# Editing a minibinder against a Burkholderiaceae AMP-binding protein

The target is an AMP-binding protein from Burkholderiaceae, possibly a single domain of it.

Target sequence: QVLVDFNRSEAPWPAERTVHQLFEAVVASRPEAIAVAHGQHALSYDALNRRANRIAHALIEIGVRPDQRVAISAERGIDTVAGLLGVLKAGAAYVPLDPAYPPARIEHMLRDSAPVALLTQAALADKL

Starting minibinder sequence: MIIEWDGDDLRIKFPVSEKEKKEYKKYVKKFIIYGEAYFEEENGNNYIVFRFPDAEEFYKKYLQ

Predicted structure:
């Protein structure tokens, strides 16, 4: 009997089975239901998933590798959620960045977190 | 799935059964590198919760 092989074939929780994979299961179950709403904007699970997938593909295309860090700087709302899901779908780690901090503090935080990419909104790009 | 803001923190919650809660309990702290994962009960329903910290908390906890 191969007891050790059996235990090793059943990982305790898929280590990378995270928020985005739980999210994808909901998308498969209820694609047309509203997943996120903020102000007068709303996206269904399917629409949010498609947007997050596009972000993930863009990150991979520019060279983001698994376990690297991607900073996100966006206003509270749908863009932050889509960006977060996109970063996680790409296998990367999310790092929050506050554009309102003084430039020296932002520089210090970027140096310490060493993100390989930054996701931001067009309205915020000049401040970063 | 429930998405909510707790102050500047983003929380994403998924409903879980009692069976799933029991199975996930040992490993829940390993689901997220930056932030926290834990269980929450609300109005008789169980949730696994993923909390993503704001920038100030992130820096203090993970970058020093």
């Amino acid at each position: 009997q191969v007891l050790v092989d059996f235990n090793r074939s059943e990982a305790p929780w898929p280590a990378e089975r995270t928020v985005h994979q739980l999210f994808e299961a909901v998308v498969a179950s209820r694609p047309e239901a509203i997943a996120v709403a903020h102000g007068q904007h709303a996206l269904s699970y399917d629409a949010l998933n498609r947007r997050a997938n596009r972000i993930a593909h863009a990150l991979i295309e520019i060279g983001v590798r698994p376990d690297q860090r991607v900073a996100i700087s966006a206003e509270r709302g749908i863009d932050t959620v889509a960006g977060l899901l996109g970063v996680l779908k790409a296998g990367a780690a999310y790092v929050p960045l506050d554009p309102a901090y003084p430039p020296a503090r932002i520089e210090h935080m970027l140096r310490d977190s060493a993100p390989v990419a930054l996701l931001t909104q067009a309205a915020l790009a000049d401040k970063l | 799935m429930i998405i909510e803001w707790d102050g500047d923190d983003l929380r994403i919650k998924f409903p879980v059964s009692e069976k799933e809660k029991k199975e996930y309990k040992k490993y829940v702290k390993k689901f997220i590198i930056y932030g926290e994962a834990y269980f929450e009960e609300e109005n008789g329903n169980n949730y696994i919760v993923f909390r993503f910290p704001d920038a100030e908390e992130f820096y203090k906890k993970y970058l020093q």

All structures and binding outcomes here were predicted computationally, and none was measured in an assay.

## 1. Position 55

A to E at position 55 was likely neutral for binding relative to the parent (the best design so far, here the starting one). In the binder's second helix, A55 packed against target L97 and Y101. Glutamate also reached target D98 and M109 and hydrogen-bonded to the D98 backbone, but repulsion between the two acidic side chains may have offset those gains. The edit was not kept.

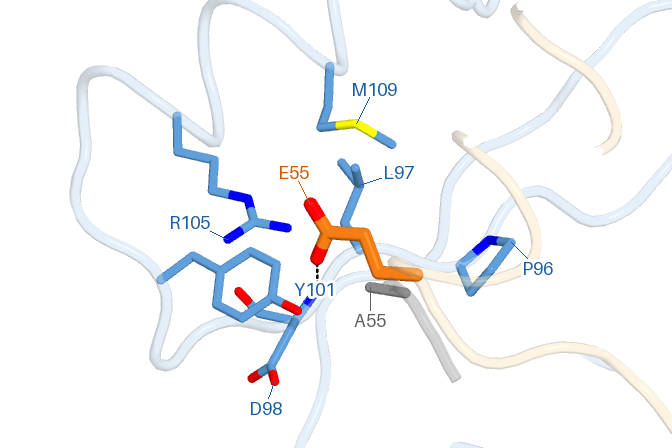
A to E at position 55 near target L97, D98, Y101 and M109, with the old side chain gray, the new one orange and target residues blue. In every panel, a dashed line is a polar contact in that particular model; the text follows the consensus of the predictions, so the two can differ.

## 2. Positions 14 and 53

Computationally, the mutant carrying F to M at position 14 and P to G at position 53 bound far less favorably than the parent. It could not be placed confidently on the target. Binder F14, in the second strand, had covered target V19, L22, F23 and V26, while loop residue P53 only grazed target Y94 and P96. Losing a broad ring on that hydrophobic patch or loosening the loop with glycine could each explain the result. Both edits were dropped.

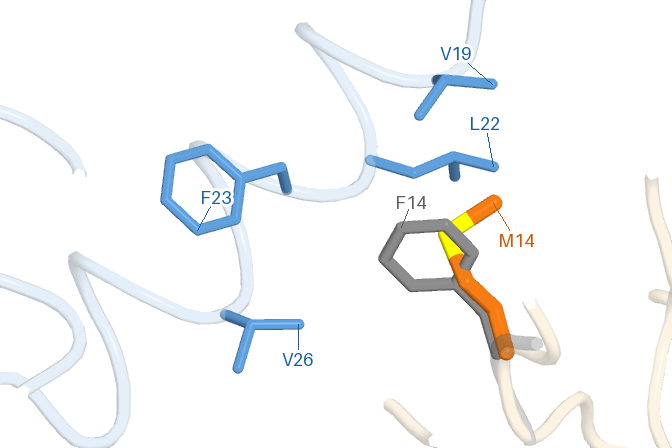
F to M at position 14, overlaid on the parent's pose, with target V19, L22, F23 and V26.

## 3. Positions 30 and 56

Benchmarked against the parent, the mutant with K to R at position 30 and E to R at position 56 ranked higher for predicted binding. Binder loop residue 30 went from brushing target A15 to having no steady contact. Helix residue 56 traded a backbone hydrogen bond to target Y101 for a faint touch, and binder F14 lost target V19. These contacts do not explain the gain. Both edits were carried forward into the new parent.

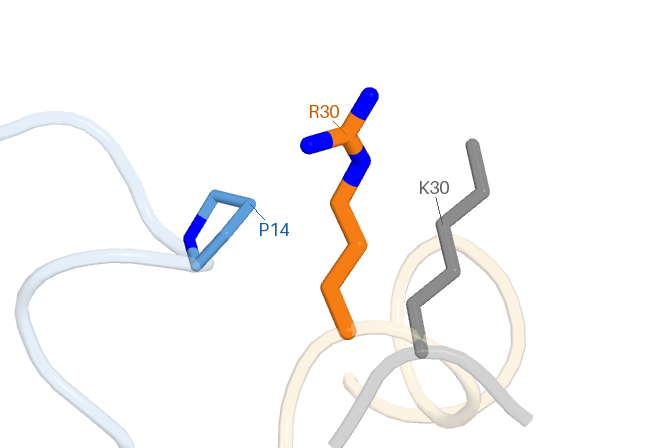
K to R at position 30, with target P14.

## 4. Positions 5 and 27

Together, W to H at position 5 and Y to W at position 27 likely disfavored complex formation strongly. In the binder's first strand, W5 had lain against target R76 and T80, whereas the smaller histidine reached only R76. Binder loop residue Y27 had rested on target P14, but tryptophan found no stable partner. Either loss of packing may have mattered, and the parent stayed.

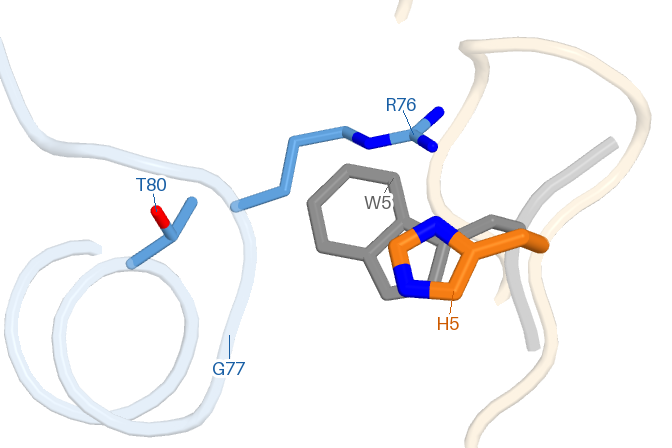
W to H at position 5, with target R76, G77 and T80.

## 5. Positions 3, 27 and 59

The combination of I to V at position 3, Y to M at position 27 and Y to M at position 59 was likely very detrimental to binding. No reliable pose emerged. In the parent, binder strand residue I3 touched target V36 and V81, and Y27 touched target P14. Binder Y59, in the second helix, packed on target M109 and D112 and hydrogen-bonded to D112. Valine has less reach and methionine lacks both ring and hydroxyl, so any of the edits could have contributed. None was kept.

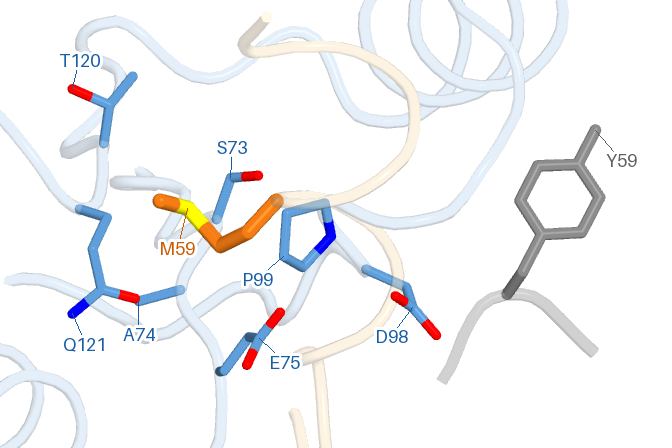
Y to M at position 59, overlaid on the parent's pose, with target residues including S73, E75, D98 and P99.

## 6. Position 55

Computationally, the mutant carrying A to E at position 55, now in the parent with R30 and R56, bound less favorably than that parent. Glutamate again kept target L97 and Y101, reached M109 and hydrogen-bonded to the D98 backbone. Elsewhere, binder M1 gained target A35, while binder Y34 lost its packing on target R69. The cause is unclear, but the extra contacts at position 55 had paid off in neither background. Alanine stayed.

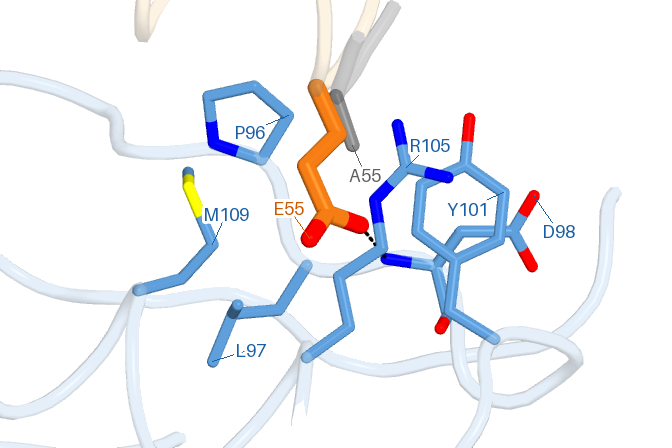
A to E at position 55, with target L97, D98, Y101 and M109.

## 7. Position 52

Set against the parent, the mutant with F to Y at position 52 ranked higher for predicted binding. In the binder's fourth strand, F52 had packed on target V19, L84, L88 and Y94. Tyrosine kept these except L88 and showed no new hydrogen bond, so the contacts leave the gain unexplained. The site evidently accommodated an aromatic ring with a polar tip. This mutant became the parent.

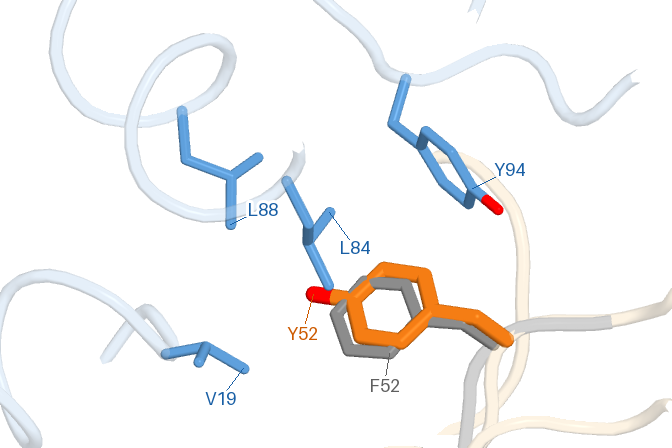
F to Y at position 52, with target V19, L84, L88 and Y94.

## 8. Positions 8, 31 and 63

D to K at position 8, F to M at position 31 and L to M at position 63 together likely favored complex formation. All lay in binder loops. D8 had formed a salt bridge with target R76 but sat near the like-charged target D98; lysine made no steady contact. M31 preserved packing on target R17, and M63 on target D112 and S113.

Elsewhere, binder Y24 gained target L22, while binder Y27 gained target E16 and a hydrogen bond to the target R17 backbone. This closer fit may explain the improvement, though no single edit can be credited. All three entered the new parent.

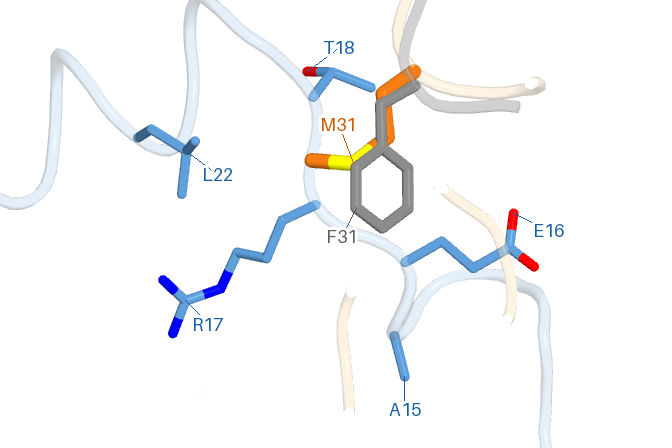
F to M at position 31, with target E16, R17, T18 and L22.

## 9. Positions 24, 54 and 55

Relative to the parent, Y to R at position 24, D to S at position 54 and A to S at position 55 were together likely very detrimental to binding. In the binder's first helix, R24 kept tyrosine's partners, target R17 and L22, and added packing and a hydrogen bond to the backbone at target T18. Binder residue 54 grazed target Y101 instead of P96, and S55 exchanged target L97 for D98 and A100.

The pose shifted, separating binder Y27 from target R17 and breaking binder Y34's hydrogen bond to target R69. Those losses may have outweighed the new contacts. The edits were discarded.

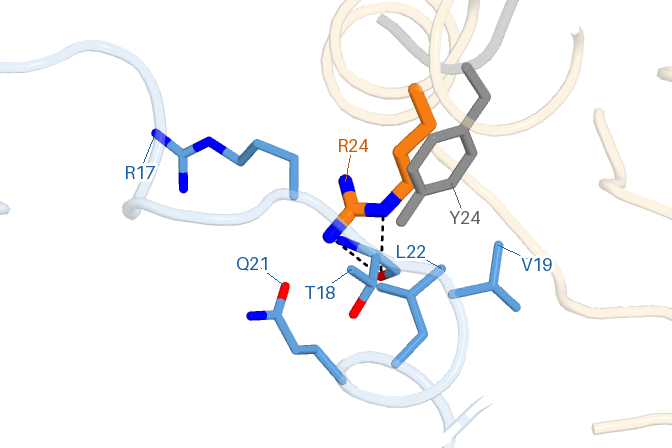
Y to R at position 24, with the parent overlaid on the new pose and target R17, T18 and L22 shown.

## 10. Position 24

Computationally, the mutant carrying only Y to R at position 24 bound far less favorably than the parent. Arginine left target R17 and L22 for target W13, and binder Y27 lost target E16 and R17. This edit was therefore enough for a large predicted loss. Since Y27 came away from target R17 in both arginine mutants, the ring of Y24 probably helped seat this part of the binder. Tyrosine stayed.

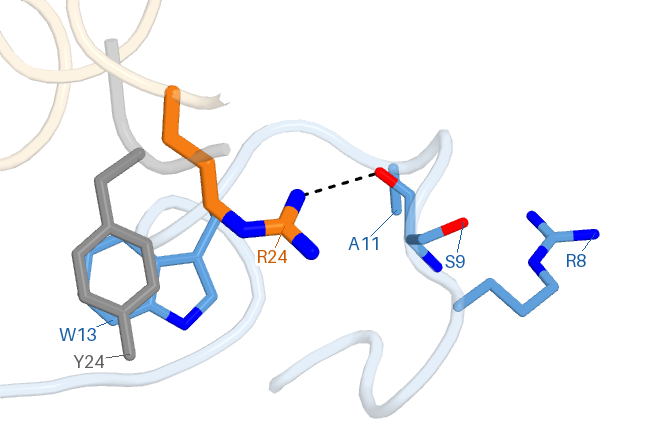
Y to R at position 24, with the parent overlaid on the new pose and target R8, S9, A11 and W13 shown.

## 11. Position 11

Benchmarked against the parent, the mutant with R to K at position 11 ranked about equally for predicted binding. Neither side chain at this site in the binder's second strand touched the target steadily. Both are positively charged, so the swap probably changed little. The parent was retained.

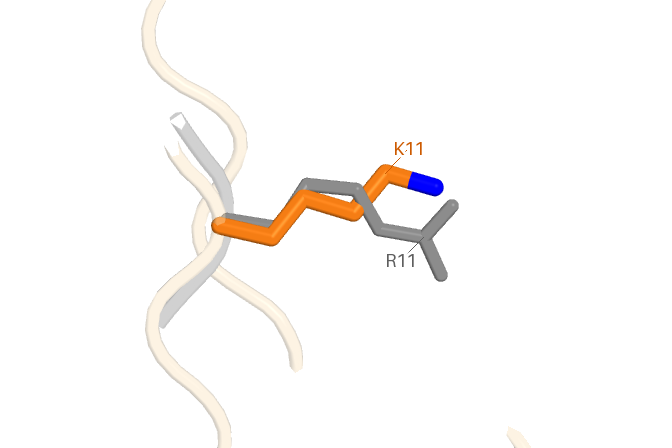
R to K at position 11, with no target residue near enough to be drawn.

## 12. Position 52

Y to L at position 52 likely disfavored complex formation strongly. Binder Y52 had packed against target L84 and Y94, and with leucine the binding position became uncertain. Because phenylalanine and tyrosine both supported a defined interface, hydrophobicity alone seemed insufficient: the site probably needed a ring's reach and flat face. Y52 stayed.

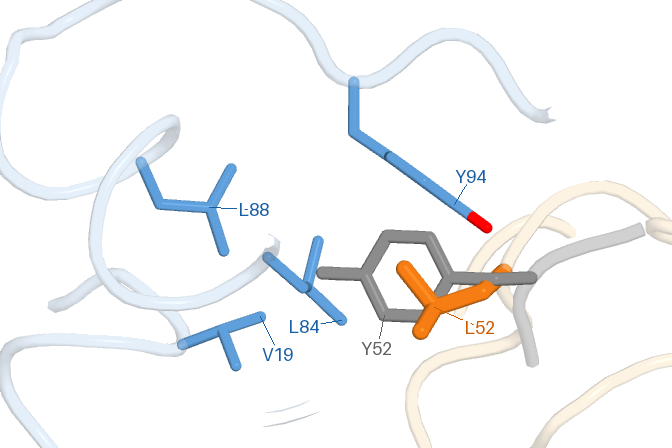
Y to L at position 52, overlaid on the parent's pose, with target V19, L84, L88 and Y94.

## 13. Positions 27, 31 and 59

Y to I at position 27, M to K at position 31 and Y to K at position 59 were jointly likely to be very detrimental to binding. The mutant had no dependable pose. The edits removed the hydroxyls that let binder Y27 and Y59 hydrogen-bond to the target R17 backbone and D112, respectively. Replacing binder M31 also put a positive charge where methionine had packed against target R17. These effects could not be separated, and the parent stayed.

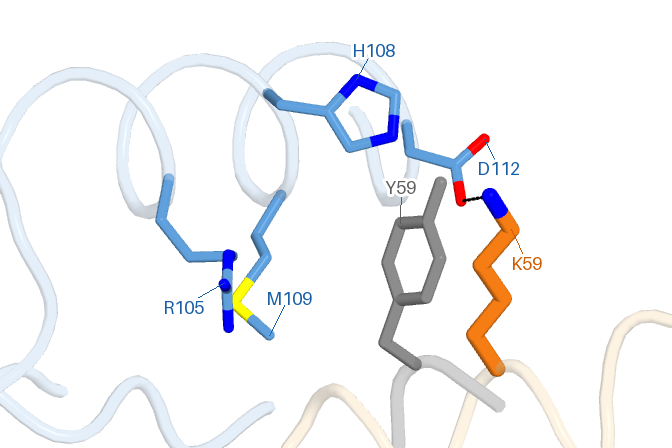
Y to K at position 59, with target R105, H108, M109 and D112.

## 14. Positions 7 and 8

Computationally, the mutant carrying G to E at position 7 and K to D at position 8 bound much less favorably than the parent. Its placement was unresolved. Binder G7 had hydrogen-bonded through its backbone to target R76, while K8 had no steady partner. Earlier parents had accommodated D8, so suspicion fell on losing glycine, which allows unusual loop geometry, though that edit was not isolated. Neither was kept.

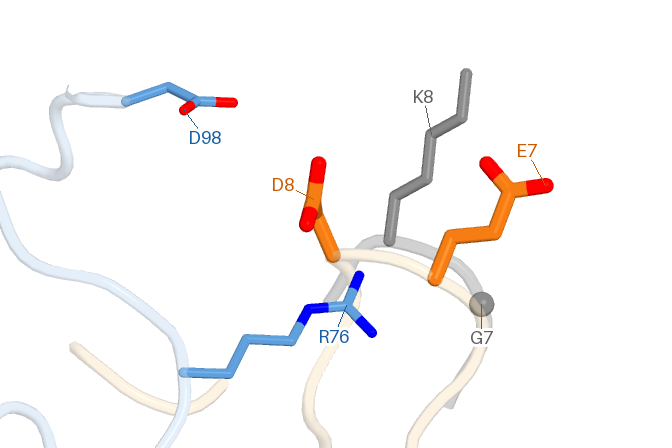
G to E at position 7 and K to D at position 8, overlaid on the parent's pose, with target R76 and D98.

## 15. Positions 10 and 63

Compared with the parent, the mutant with L to S at position 10 and M to Q at position 63 ranked far lower for predicted binding. No confident complex resulted. Binder L10, in the second strand, had only skimmed target L84, while M63 packed on target D112 and S113. Both edits made a hydrophobic side chain polar, perhaps weakening the interface or the binder's own fold. Both were dropped.

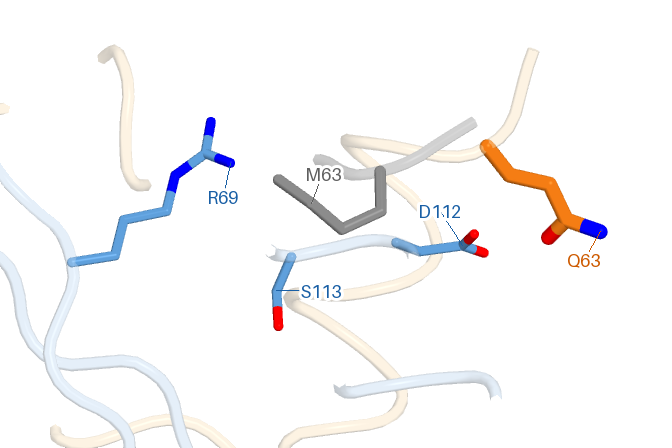
M to Q at position 63, overlaid on the parent's pose, with target R69, D112 and S113.

## 16. Positions 27, 50 and 55

Y to F at position 27, F to W at position 50 and A to H at position 55 together likely disfavored complex formation strongly. The pose was again uncertain. Phenylalanine could not supply binder Y27's hydrogen bond to target R17. The other edits enlarged binder strand residue F50, against target V19 and L22, and A55, against target L97 and Y101. The missing hydroxyl or crowding could have been responsible. The parent was unchanged.

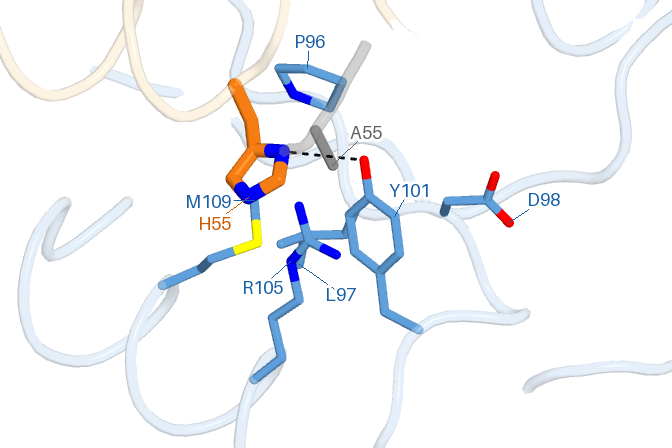
A to H at position 55, with target P96, L97, D98 and Y101.

## 17. Positions 33 and 59

Relative to the parent, I to K at position 33 with Y to E at position 59 was likely very detrimental to binding. Binder loop residue 33 lost its faint contact with target A93. E59 kept target M109 and formed a salt bridge with target R105, but lost D112, a fellow acid. The pose shifted, and despite some new packing, binder Y24 lost target R17 and binder Y27 lost target E16 and its hydrogen bond to R17. The salt bridge apparently could not compensate, and neither edit was kept.

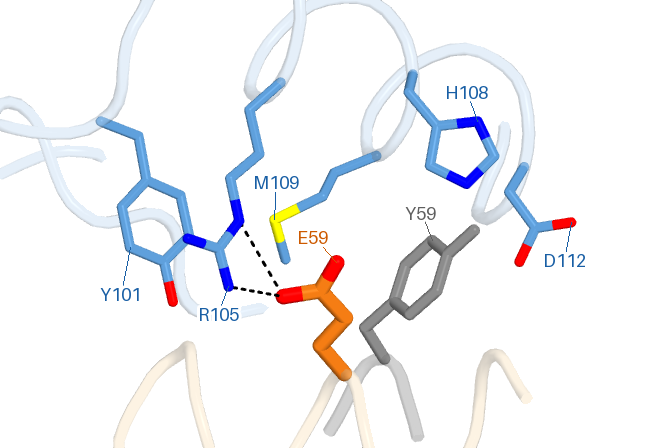
Y to E at position 59, with target R105, M109 and D112.

## 18. Positions 23, 30 and 54

Computationally, the mutant carrying E to D at position 23, R to K at position 30 and D to E at position 54 bound far less favorably than the parent. Binder helix residue 23 had no steady target contact either way. In this parent, R30 formed a salt bridge with target E16, which lysine lost. Binder E54 gained a hydrogen bond to target Y101, but the pose moved, and binder Y24 and Y27 again lost contacts at target E16 and R17. Preserving every charge had not preserved the geometry, and the edits were dropped.

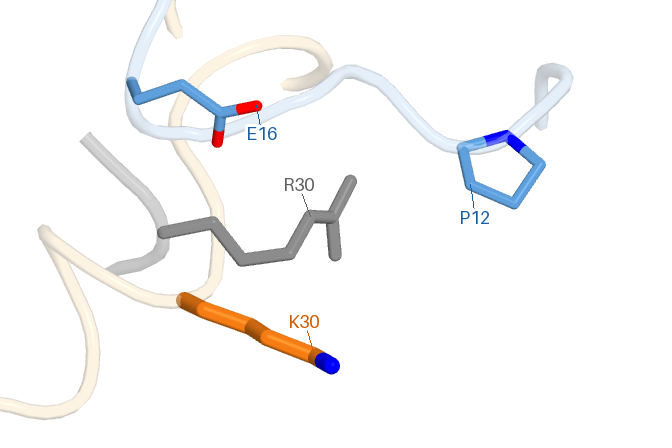
R to K at position 30, with target P12 and E16.

## What the predictions favor

The best design was mutant 8, which ranked far above the start for predicted binding and had a confidently modelled interface. It carried K8, R30, M31, Y52, R56 and M63.

Final sequence: MIIEWDGKDLRIKFPVSEKEKKEYKKYVKRMIIYGEAYFEEENGNNYIVFRYPDAREFYKKYMQ

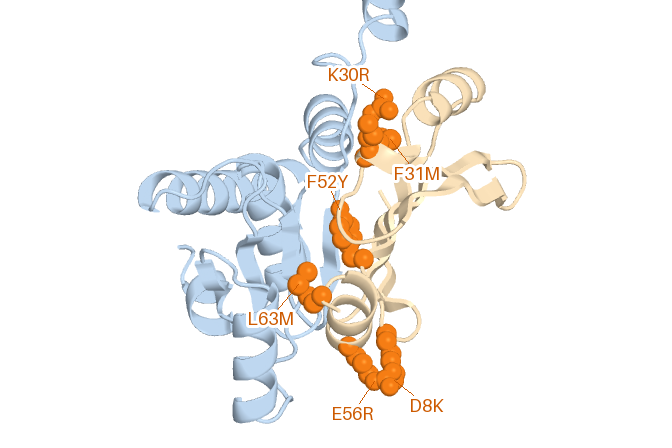
The final complex, with the target pale blue, the binder pale orange and side chains that differ from the start as orange spheres.

The predictions favor aromatic binder residues over the target's hydrophobic helices: F14 on L22, F23 and V26, F50 on V19 and L22, and Y52 on L84 and Y94. Single edits supported tyrosine over phenylalanine or leucine at 52. They also supported tyrosine over arginine at 24, beside target R17 and L22. Y24, Y27, R30 and M31 together held the target's E16–R17 loop through packing, a hydrogen bond and a salt bridge.

Other preferences are less certain, resting mostly on combined edits or modelled contacts. They include hydrophobic I3 on target V36 and V81, W5 and G7 at target R76, a small A55 against target L97 and Y101, Y59 hydrogen-bonding to target D112, and nonpolar M63 beside D112 and S113. Binder M1, Y34 and F58 also contacted the target but were never edited.

The predictions argue against removing the interface's aromatic rings, placing glutamate at 55 near target D98, or accepting a new polar contact at the expense of the hold on target E16 and R17.